# A minibinder against Immunity protein 8 from Paenibacillus

The target was Immunity protein 8 from Paenibacillus, and the sequence used may represent a single domain of it. Its binding site was made up of strands, neighbouring loops and a short helical stretch, with aromatic side chains lying among polar and charged ones.

Target sequence: MSISSFIVFECKNSPSACNLLNSIRTLCTKVNMFFDSDDEKYDIEGELKYTRIYISDKPFKEDYVRTISFSVHDEPYDFQIVTFDWDNMKNEYFKAIVSDDFDGNEDLLFQFLFALLHEYSDAKVWMEEDWFYTFPDLERIKDSYNNSWCYIDPINI

Starting minibinder, 83 residues: MKYADMTDDEIIEDLVDEFAEVQKEREYKLPFGPADLRRILKYAMEKVRKANGWGPGENQQALAEEVAEEMLAILDQVNADLP

Backbone model:
Amino acid sequence: MSISSFIVFECKNSPSACNLLNSIRTLCTKVNMFFDSDDEKYDIEGELKYTRIYISDKPFKEDYVRTISFSVHDEPYDFQIVTFDWDNMKNEYFKAIVSDDFDGNEDLLFQFLFALLHEYSDAKVWMEEDWFYTFPDLERIKDSYNNSWCYIDPINI
Amino acid sequence: MKYADMTDDEIIEDLVDEFAEVQKEREYKLPFGPADLRRILKYAMEKVRKANGWGPGENQQALAEEVAEEMLAILDQVNADLP
């Protein structure tokens, strides 16, 4: 069973899927990452509720392109909202962006998440453990980068 | 009694496979991938346990059956919200 990487936002600060999609497209251009998206689903009012995005460090038309895909969600259904027993603040978080295909590409994942949290500094990365990675955590990880970064409690980095 | 001797993880993985097919059969407008299905199923399992007052490892067959019902209700609600 693979583990998932979640990008979570406090529910009160959660951006729309449309804003996330547009921001991700723009930031990938700025940091020379390759971006694609598909499988857009809209609600009755025409608002984006779901899409799938793909990132890579090579053009997708090439051979042996390593790719990480994410689902991007808008509407906070109860199953997309979580509180954590280990979080003293007991904030409600929305699981806006999810990937489970990053194994072996933890460096590519890091590049993307660093750029994303730079733009969304209130977002946190959750790897199904009893901790978050914040943008300051990612800054420390970048200074002494190791491919095992997402499997280690950031307090120990 | 398929689930009676299964762990939570075994139940979840079996239901992920089942709901991948259910989504196709029902032609849902937003079919979730395995990671999303697993996430929703874990949520449903916690909800069902709390509603029944079950502890860890208790009533695994009934748990799985009620989780499947809750999962279907969740997916139907999501689908109904889409055009």

Nothing here rests on binding measurements, since every structure and every outcome was a computed prediction. A script chose the replacements, and each mutant was built on and compared with the template, meaning the best design up to that point. All replacements were made in the binder.

## Helices 2 and 3 and the target surface beneath them

The replacement p.Tyr43Asn, in helix 2, was predicted to impair binding. In the starting design, binder Tyr43 rested against target Asp78 and Phe79, whereas the mutant could not be placed on the target with confidence. Asparagine is much smaller and more polar than tyrosine, so the loss of a broad packing surface was a likely cause.

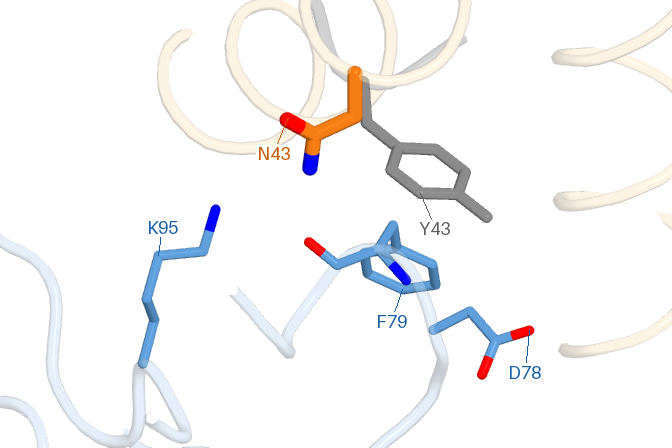
Close-up of p.Tyr43Asn laid onto the template's pose, with the old side chain in gray, the new one in orange, and target Asp78, Phe79 and Lys95 in blue. Throughout, dashed lines are the polar contacts of just the one model drawn; some don't hold up in repeat predictions, and the text doesn't count them.

On the same helix, p.Arg38Trp was predicted to be neutral, and the template was kept. Binder Arg38 had only grazed target Ser2, while the tryptophan lay against target Met1. Nearby, binder Arg39 moved away from target Lys95 and gained a hydrogen bond to target Ser4 and a salt bridge to target Asp100. Binder Gln77 also met target Tyr77, but binder Ala35 lost its packing against target Asp100. These rearrangements brought no clear net advantage.

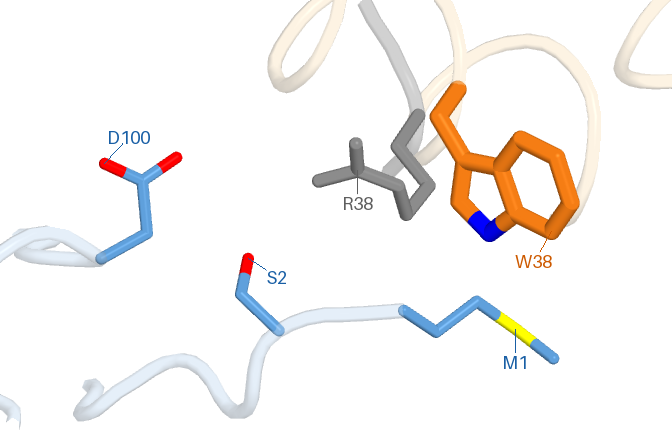
The p.Arg38Trp replacement beside target Met1, Ser2 and Asp100.

The p.Tyr43Arg mutant came out behind in the prediction. The tyrosine's contacts with target Asp78 and Phe79 gave way to an uncertain binding arrangement. Arginine is long and could in principle pair with an aspartate, yet it served no better as a substitute than asparagine had. Together, the two mutants suggested that this patch preferred an aromatic ring.

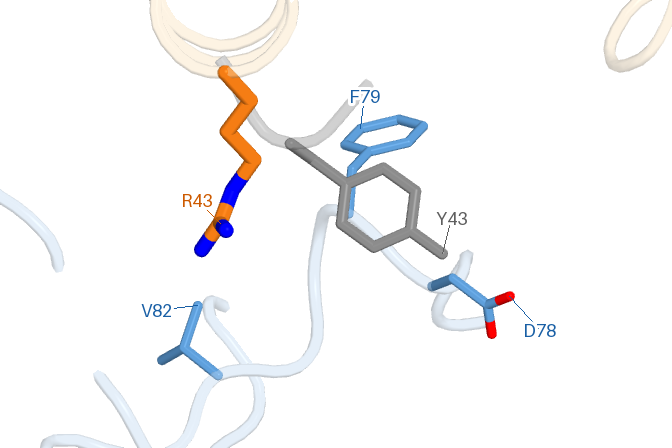
Target Asp78, Phe79 and Val82 around p.Tyr43Arg.

Also in helix 2, p.Ile40Arg was predicted to be damaging. Binder Ile40 had sat against the ring of target Phe79, and no reliable complex emerged with arginine there. A charged group is costly to shield from water, which probably made it a poor replacement at this hydrophobic contact.

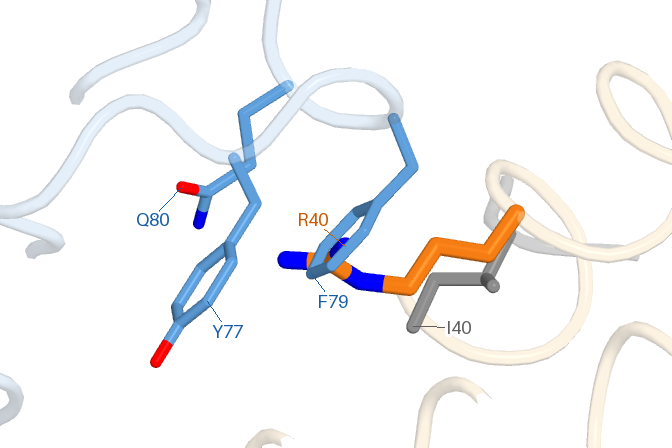
The p.Ile40Arg mutant superimposed on the template's pose, with target Tyr77, Phe79 and Gln80.

In helix 3, p.Val78Phe was predicted to be deleterious. Binder Val78 had nestled against target Tyr77 and Phe79, but the mutant's position on the target was uncertain. Both side chains are hydrophobic, so size or shape was the more plausible problem: a phenyl ring may not have fitted where the compact valine did.

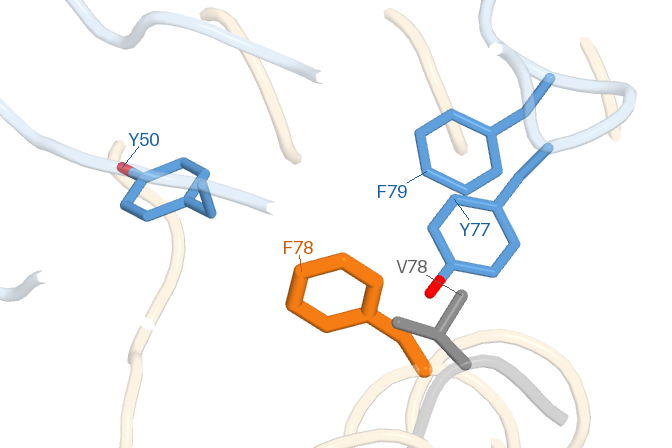
The p.Val78Phe replacement with target Tyr50, Tyr77 and Phe79.

The helix 2 replacement p.Ala35Met was predicted to be tolerated, with no clear gain, and was not carried forward. Binder Ala35 had touched target Asp100 and hydrogen-bonded to it through the backbone. Methionine spread across target Val98, Ser99 and Asp100 without that bond, while binder Asp36 gained a hydrogen bond to target Tyr50. The gains and the loss may have roughly cancelled.

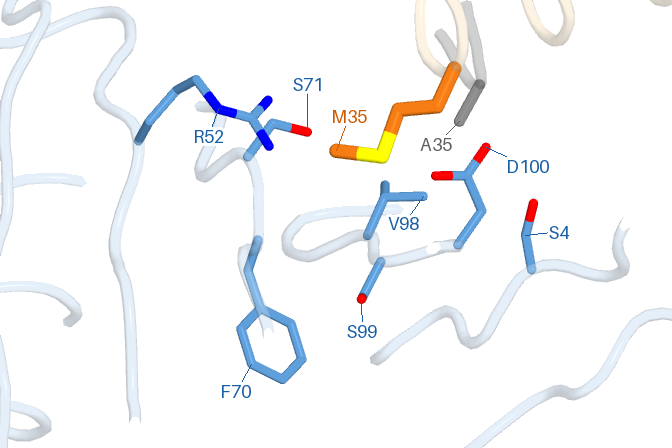
View of p.Ala35Met among target residues including Arg52, Val98, Ser99 and Asp100.

## Helix 1, the following loop and the start of helix 2

With p.Glu13Gln in helix 1, the mutant came out level with the template in the prediction and was set aside. Binder Glu13 had leaned on target Met1, whereas glutamine made no lasting contact. That touch at the target's amino terminus apparently contributed little.

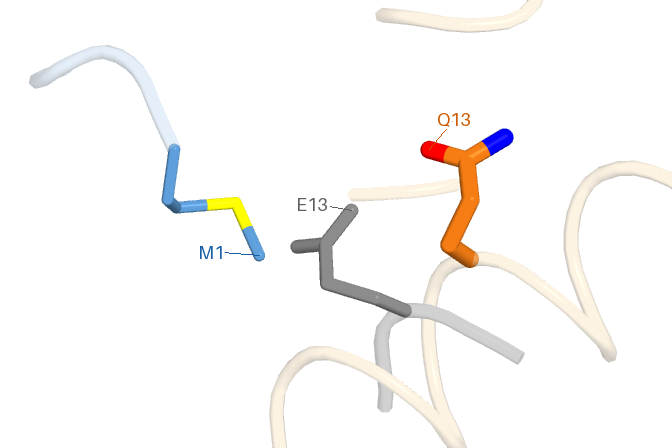
The p.Glu13Gln replacement and target Met1.

In the loop before helix 2, p.Phe32Ile was predicted to impair binding. Binder Phe32 had lain against target His73, and the isoleucine mutant had no dependable placement. Hydrophobic character alone seemed insufficient here, perhaps because a branched aliphatic side chain lacks the reach and flat face of a ring.

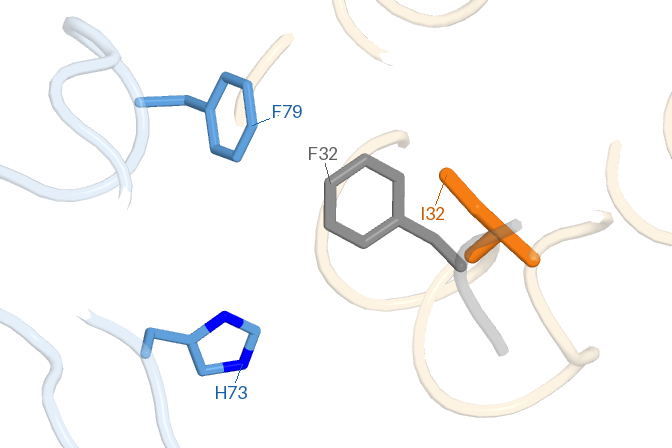
Target His73 and Phe79 beside p.Phe32Ile.

Early in helix 2, p.Asp36Ser came out behind in the prediction. Binder Asp36 had formed a hydrogen bond with target Ser71, but with serine the complex could not be modelled confidently. Serine can also make hydrogen bonds, so the position probably depended on the greater reach or the charge of the carboxylate.

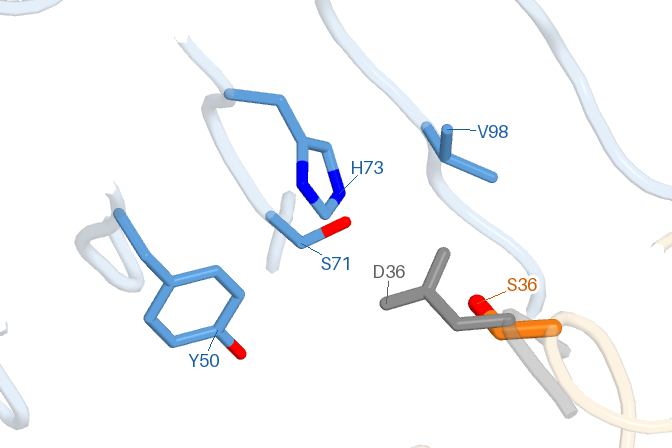
The p.Asp36Ser replacement with target Tyr50, Ser71, His73 and Val98.

The loop replacement p.Leu30Ile was predicted to improve binding, and this mutant became the template. Isoleucine kept the leucine's contact with target Tyr50, and neighbouring binder Pro31 now settled against that ring too. Isoleucine branches closer to the backbone than leucine does, which may have shaped the loop for a closer fit without changing its chemistry.

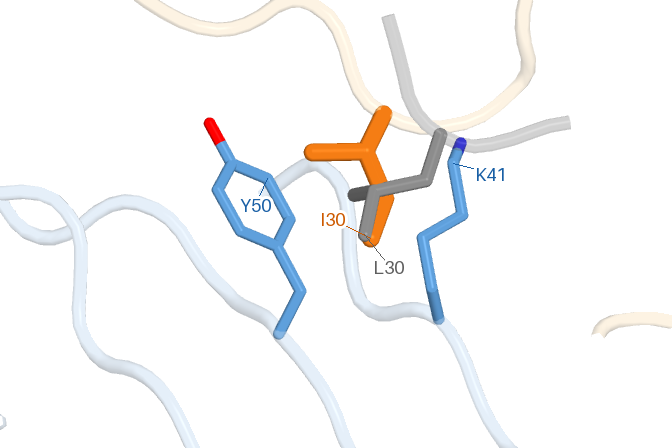
Close-up of p.Leu30Ile with target Lys41 and Tyr50.

## Helix 2 opposite target Lys95 and Glu128

The replacement p.Arg39Asn was predicted to be strongly advantageous and joined Ile30 in the template. Binder Arg39 had contacted target Phe6 and Lys95 and hydrogen-bonded to the lysine's backbone, but it also held its positive charge close to that of the lysine. Asparagine retained the contact with target Phe6 and made a hydrogen bond to target Lys95, while the backbone of binder Pro31 gained one to target Tyr50. The benefit plausibly came from removing charge repulsion while preserving packing and a polar partner for the lysine.

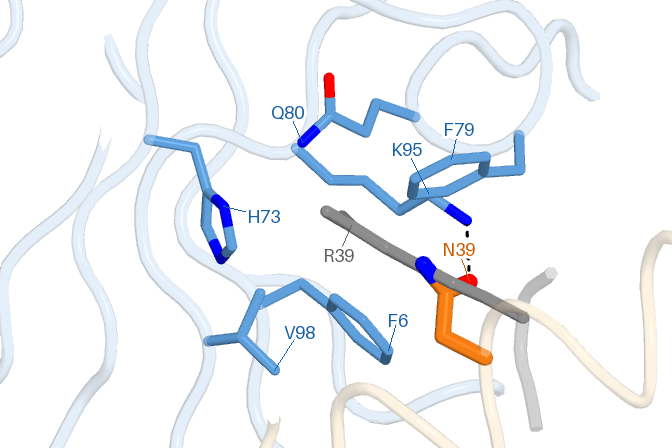
The p.Arg39Asn replacement among target Phe6, His73, Phe79, Gln80, Lys95 and Val98.

One turn along the helix, p.Lys42His was predicted to be deleterious. Binder Lys42 had formed a salt bridge with target Glu128, whereas histidine found no steady partner. The backbone hydrogen bond from binder Pro31 to target Tyr50 also disappeared. Being shorter and mostly uncharged at neutral pH, histidine was probably unable to sustain the ion pair.

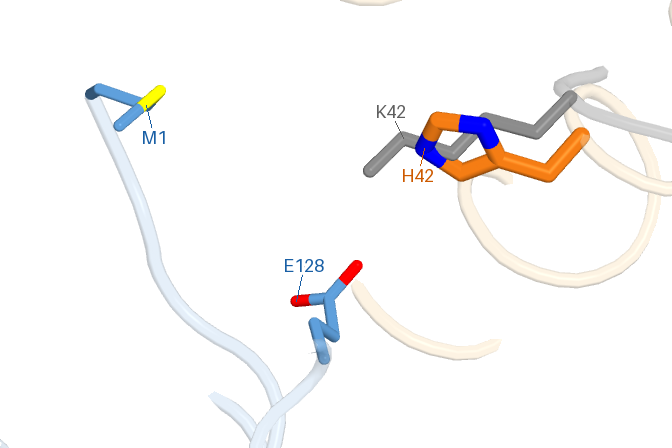
Target Met1 and Glu128 with p.Lys42His.

## The binder's loop, helix 2 and tail at the polar parts of the site

The loop mutant p.Phe32Glu came out far behind in the prediction. The ring's contact with target His73 was lost. Glutamate instead touched target Asp39 and Tyr50, formed a salt bridge with target Lys41 and made a backbone hydrogen bond to target Tyr50, but its negative charge lay close to that of target Asp39.

Elsewhere, binder Asp36 gained a hydrogen bond to target Tyr50 and binder Arg38 a salt bridge to target Asp100. Binder Lys29 exchanged its backbone hydrogen bond to target Lys41 for simple packing, binder Pro31 lost its bond to target Tyr50, and binder Pro83 left target Ile44. The new polar contacts apparently could not repay the missing ring, the repulsion and the disturbed loop. As with isoleucine, the result pointed to a preference for an aromatic side chain.

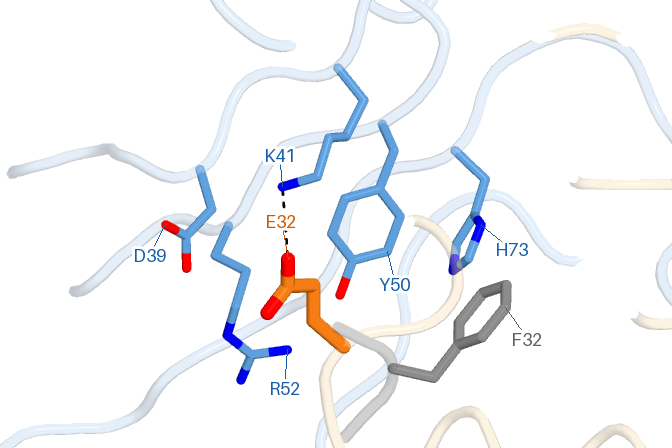
The p.Phe32Glu replacement with target Asp39, Lys41, Tyr50, Arg52 and His73.

In helix 2, p.Lys42Glu was predicted to impair binding. Glutamate could not replace the lysine's salt bridge to target Glu128 and made no persistent contact, and binder Pro31 again lost its hydrogen bond to target Tyr50. Because histidine had given the same pattern, loss of the long, positive side chain was a simpler explanation than repulsion between the glutamates.

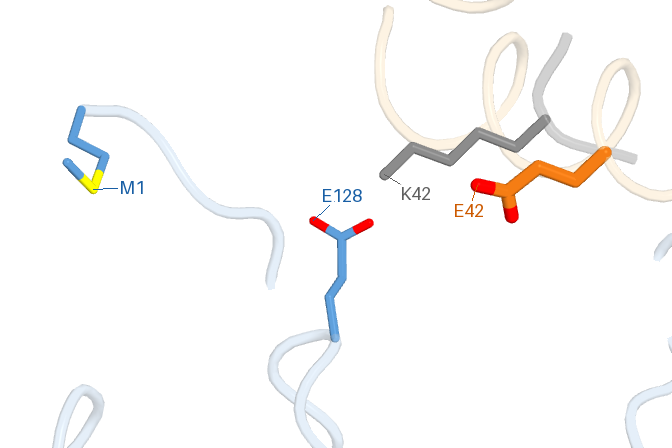
View of p.Lys42Glu with target Met1 and Glu128.

At the binder's carboxyl terminus, p.Pro83Tyr was predicted to be damaging. Proline had rested on target Asp43 and Ile44. Tyrosine kept the latter contact and added a hydrogen bond between its backbone and that of target Tyr42, while binder Lys29 and Leu82 gained packing against target Lys41. However, binder Lys42 lost its salt bridge to target Glu128, binder Pro31 its bond to target Tyr50, and binder Ala35 its packing against target Asp100. Accommodating the large ring may have shifted the binder at the expense of distant contacts.

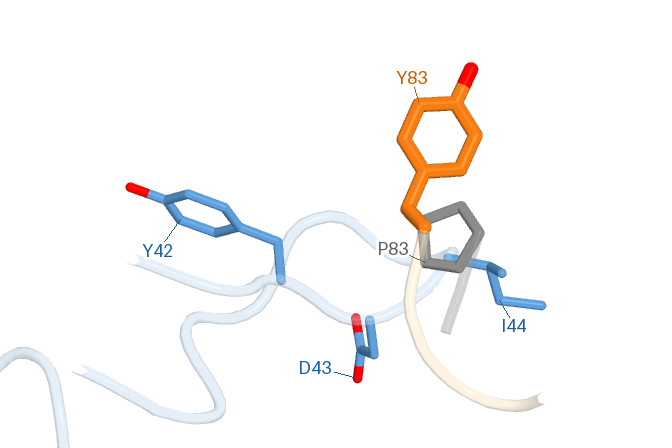
Target Tyr42, Asp43 and Ile44 around p.Pro83Tyr.

Back in helix 2, p.Asp36Val was predicted to be severely deleterious. In this template, binder Asp36 hydrogen-bonded to target Ser71 and His73 and touched target Val98. Valine preserved only the packing, and the contacts of binder Pro31 and Leu82 also suffered, with loss of the hydrogen bond to target Tyr50 and the packing against target Lys49, respectively. Taken with the serine mutant, this suggested that the target's polar groups here needed a carboxylate partner.

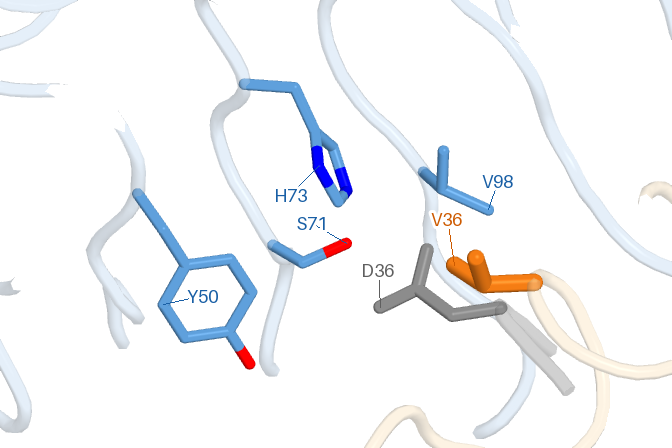
Close-up of p.Asp36Val with target Tyr50, Ser71, His73 and Val98.

In the loop, p.Gly33Ser was predicted to be beneficial and was carried into the template. Binder Gly33 had only brushed target Arg52 and Asp100, whereas serine hydrogen-bonded to that aspartate. Binder Asp36 also gained a hydrogen bond to target Tyr50. In exchange, the backbone bonds from binder Pro31 to target Tyr50 and from binder Ala35 to target Asp100 were lost, as was the contact of binder Phe32 with target His73. A small hydroxyl donor suits a nearby carboxylate, and the new bonds seemed to outweigh the losses.

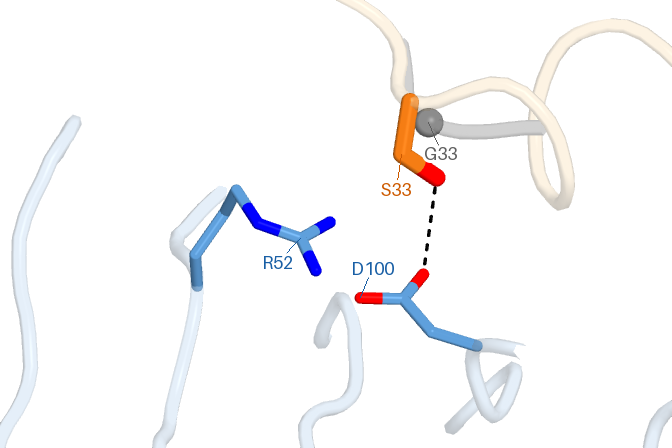
The p.Gly33Ser replacement beside target Arg52 and Asp100.

In the tail, p.Pro83Val was predicted to be neutral, leaving the template unchanged. Valine kept the proline's contacts with target Asp43 and Ile44 and added both packing and a backbone-to-backbone hydrogen bond with target Tyr42. Binder Leu82 also came against target Lys41 and Lys49. The contacts did not explain why these additions brought no gain.

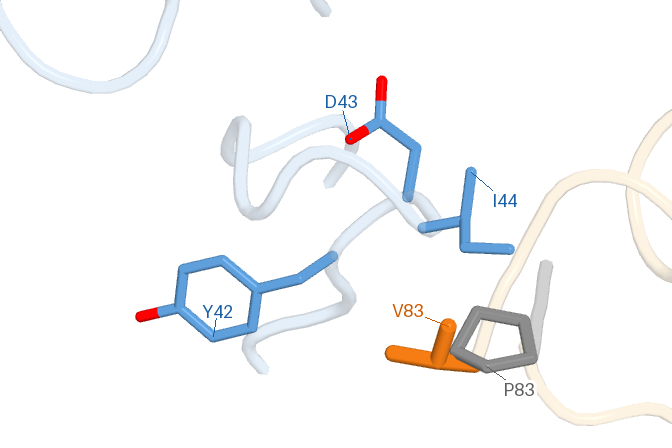
View of p.Pro83Val with target Tyr42, Asp43 and Ile44.

## The whole interface

The best design overall carried p.Leu30Ile, p.Gly33Ser and p.Arg39Asn. It came out far ahead of the starting design in the prediction, and its interface was modelled with confidence.

Final sequence: MKYADMTDDEIIEDLVDEFAEVQKEREYKIPFSPADLRNILKYAMEKVRKANGWGPGENQQALAEEVAEEMLAILDQVNADLP

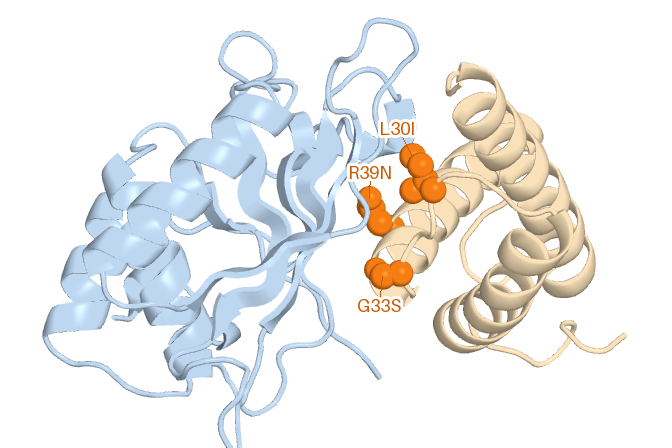
The final complex, with the target in pale blue, the binder in pale orange and the side chains that differ from the start as orange spheres.

The predictions favored a binder that covered target Phe79 with well-fitted hydrophobic side chains: Ile40, the aromatic Tyr43 and the compact Val78, alongside Ile74, which was never varied. In the binder's loop, they favored isoleucine at position 30 and an aromatic ring at 32, both lying against target Tyr50 in the final complex, and a small hydrogen-bond donor at 33 for target Asp100.

Along binder helix 2, the preferred polar residues matched their partners closely. Aspartate at 36 ended up hydrogen-bonded to target Tyr50, Ser71 and His73 and paired with target Arg52. Neutral asparagine at 39 suited target Phe6, Gln80 and Lys95, and lysine at 42 reached target Glu128.

On the binder, the predictions disfavored arginine at 39 or 40, removal of the rings at 32 and 43, loss of the carboxylate at 36 or the positive charge at 42, and bulky aromatic side chains at 78 or 83. The replacements tried at 13, 35 and 38 made little difference, and extra contacts alone were no guarantee of better predicted binding.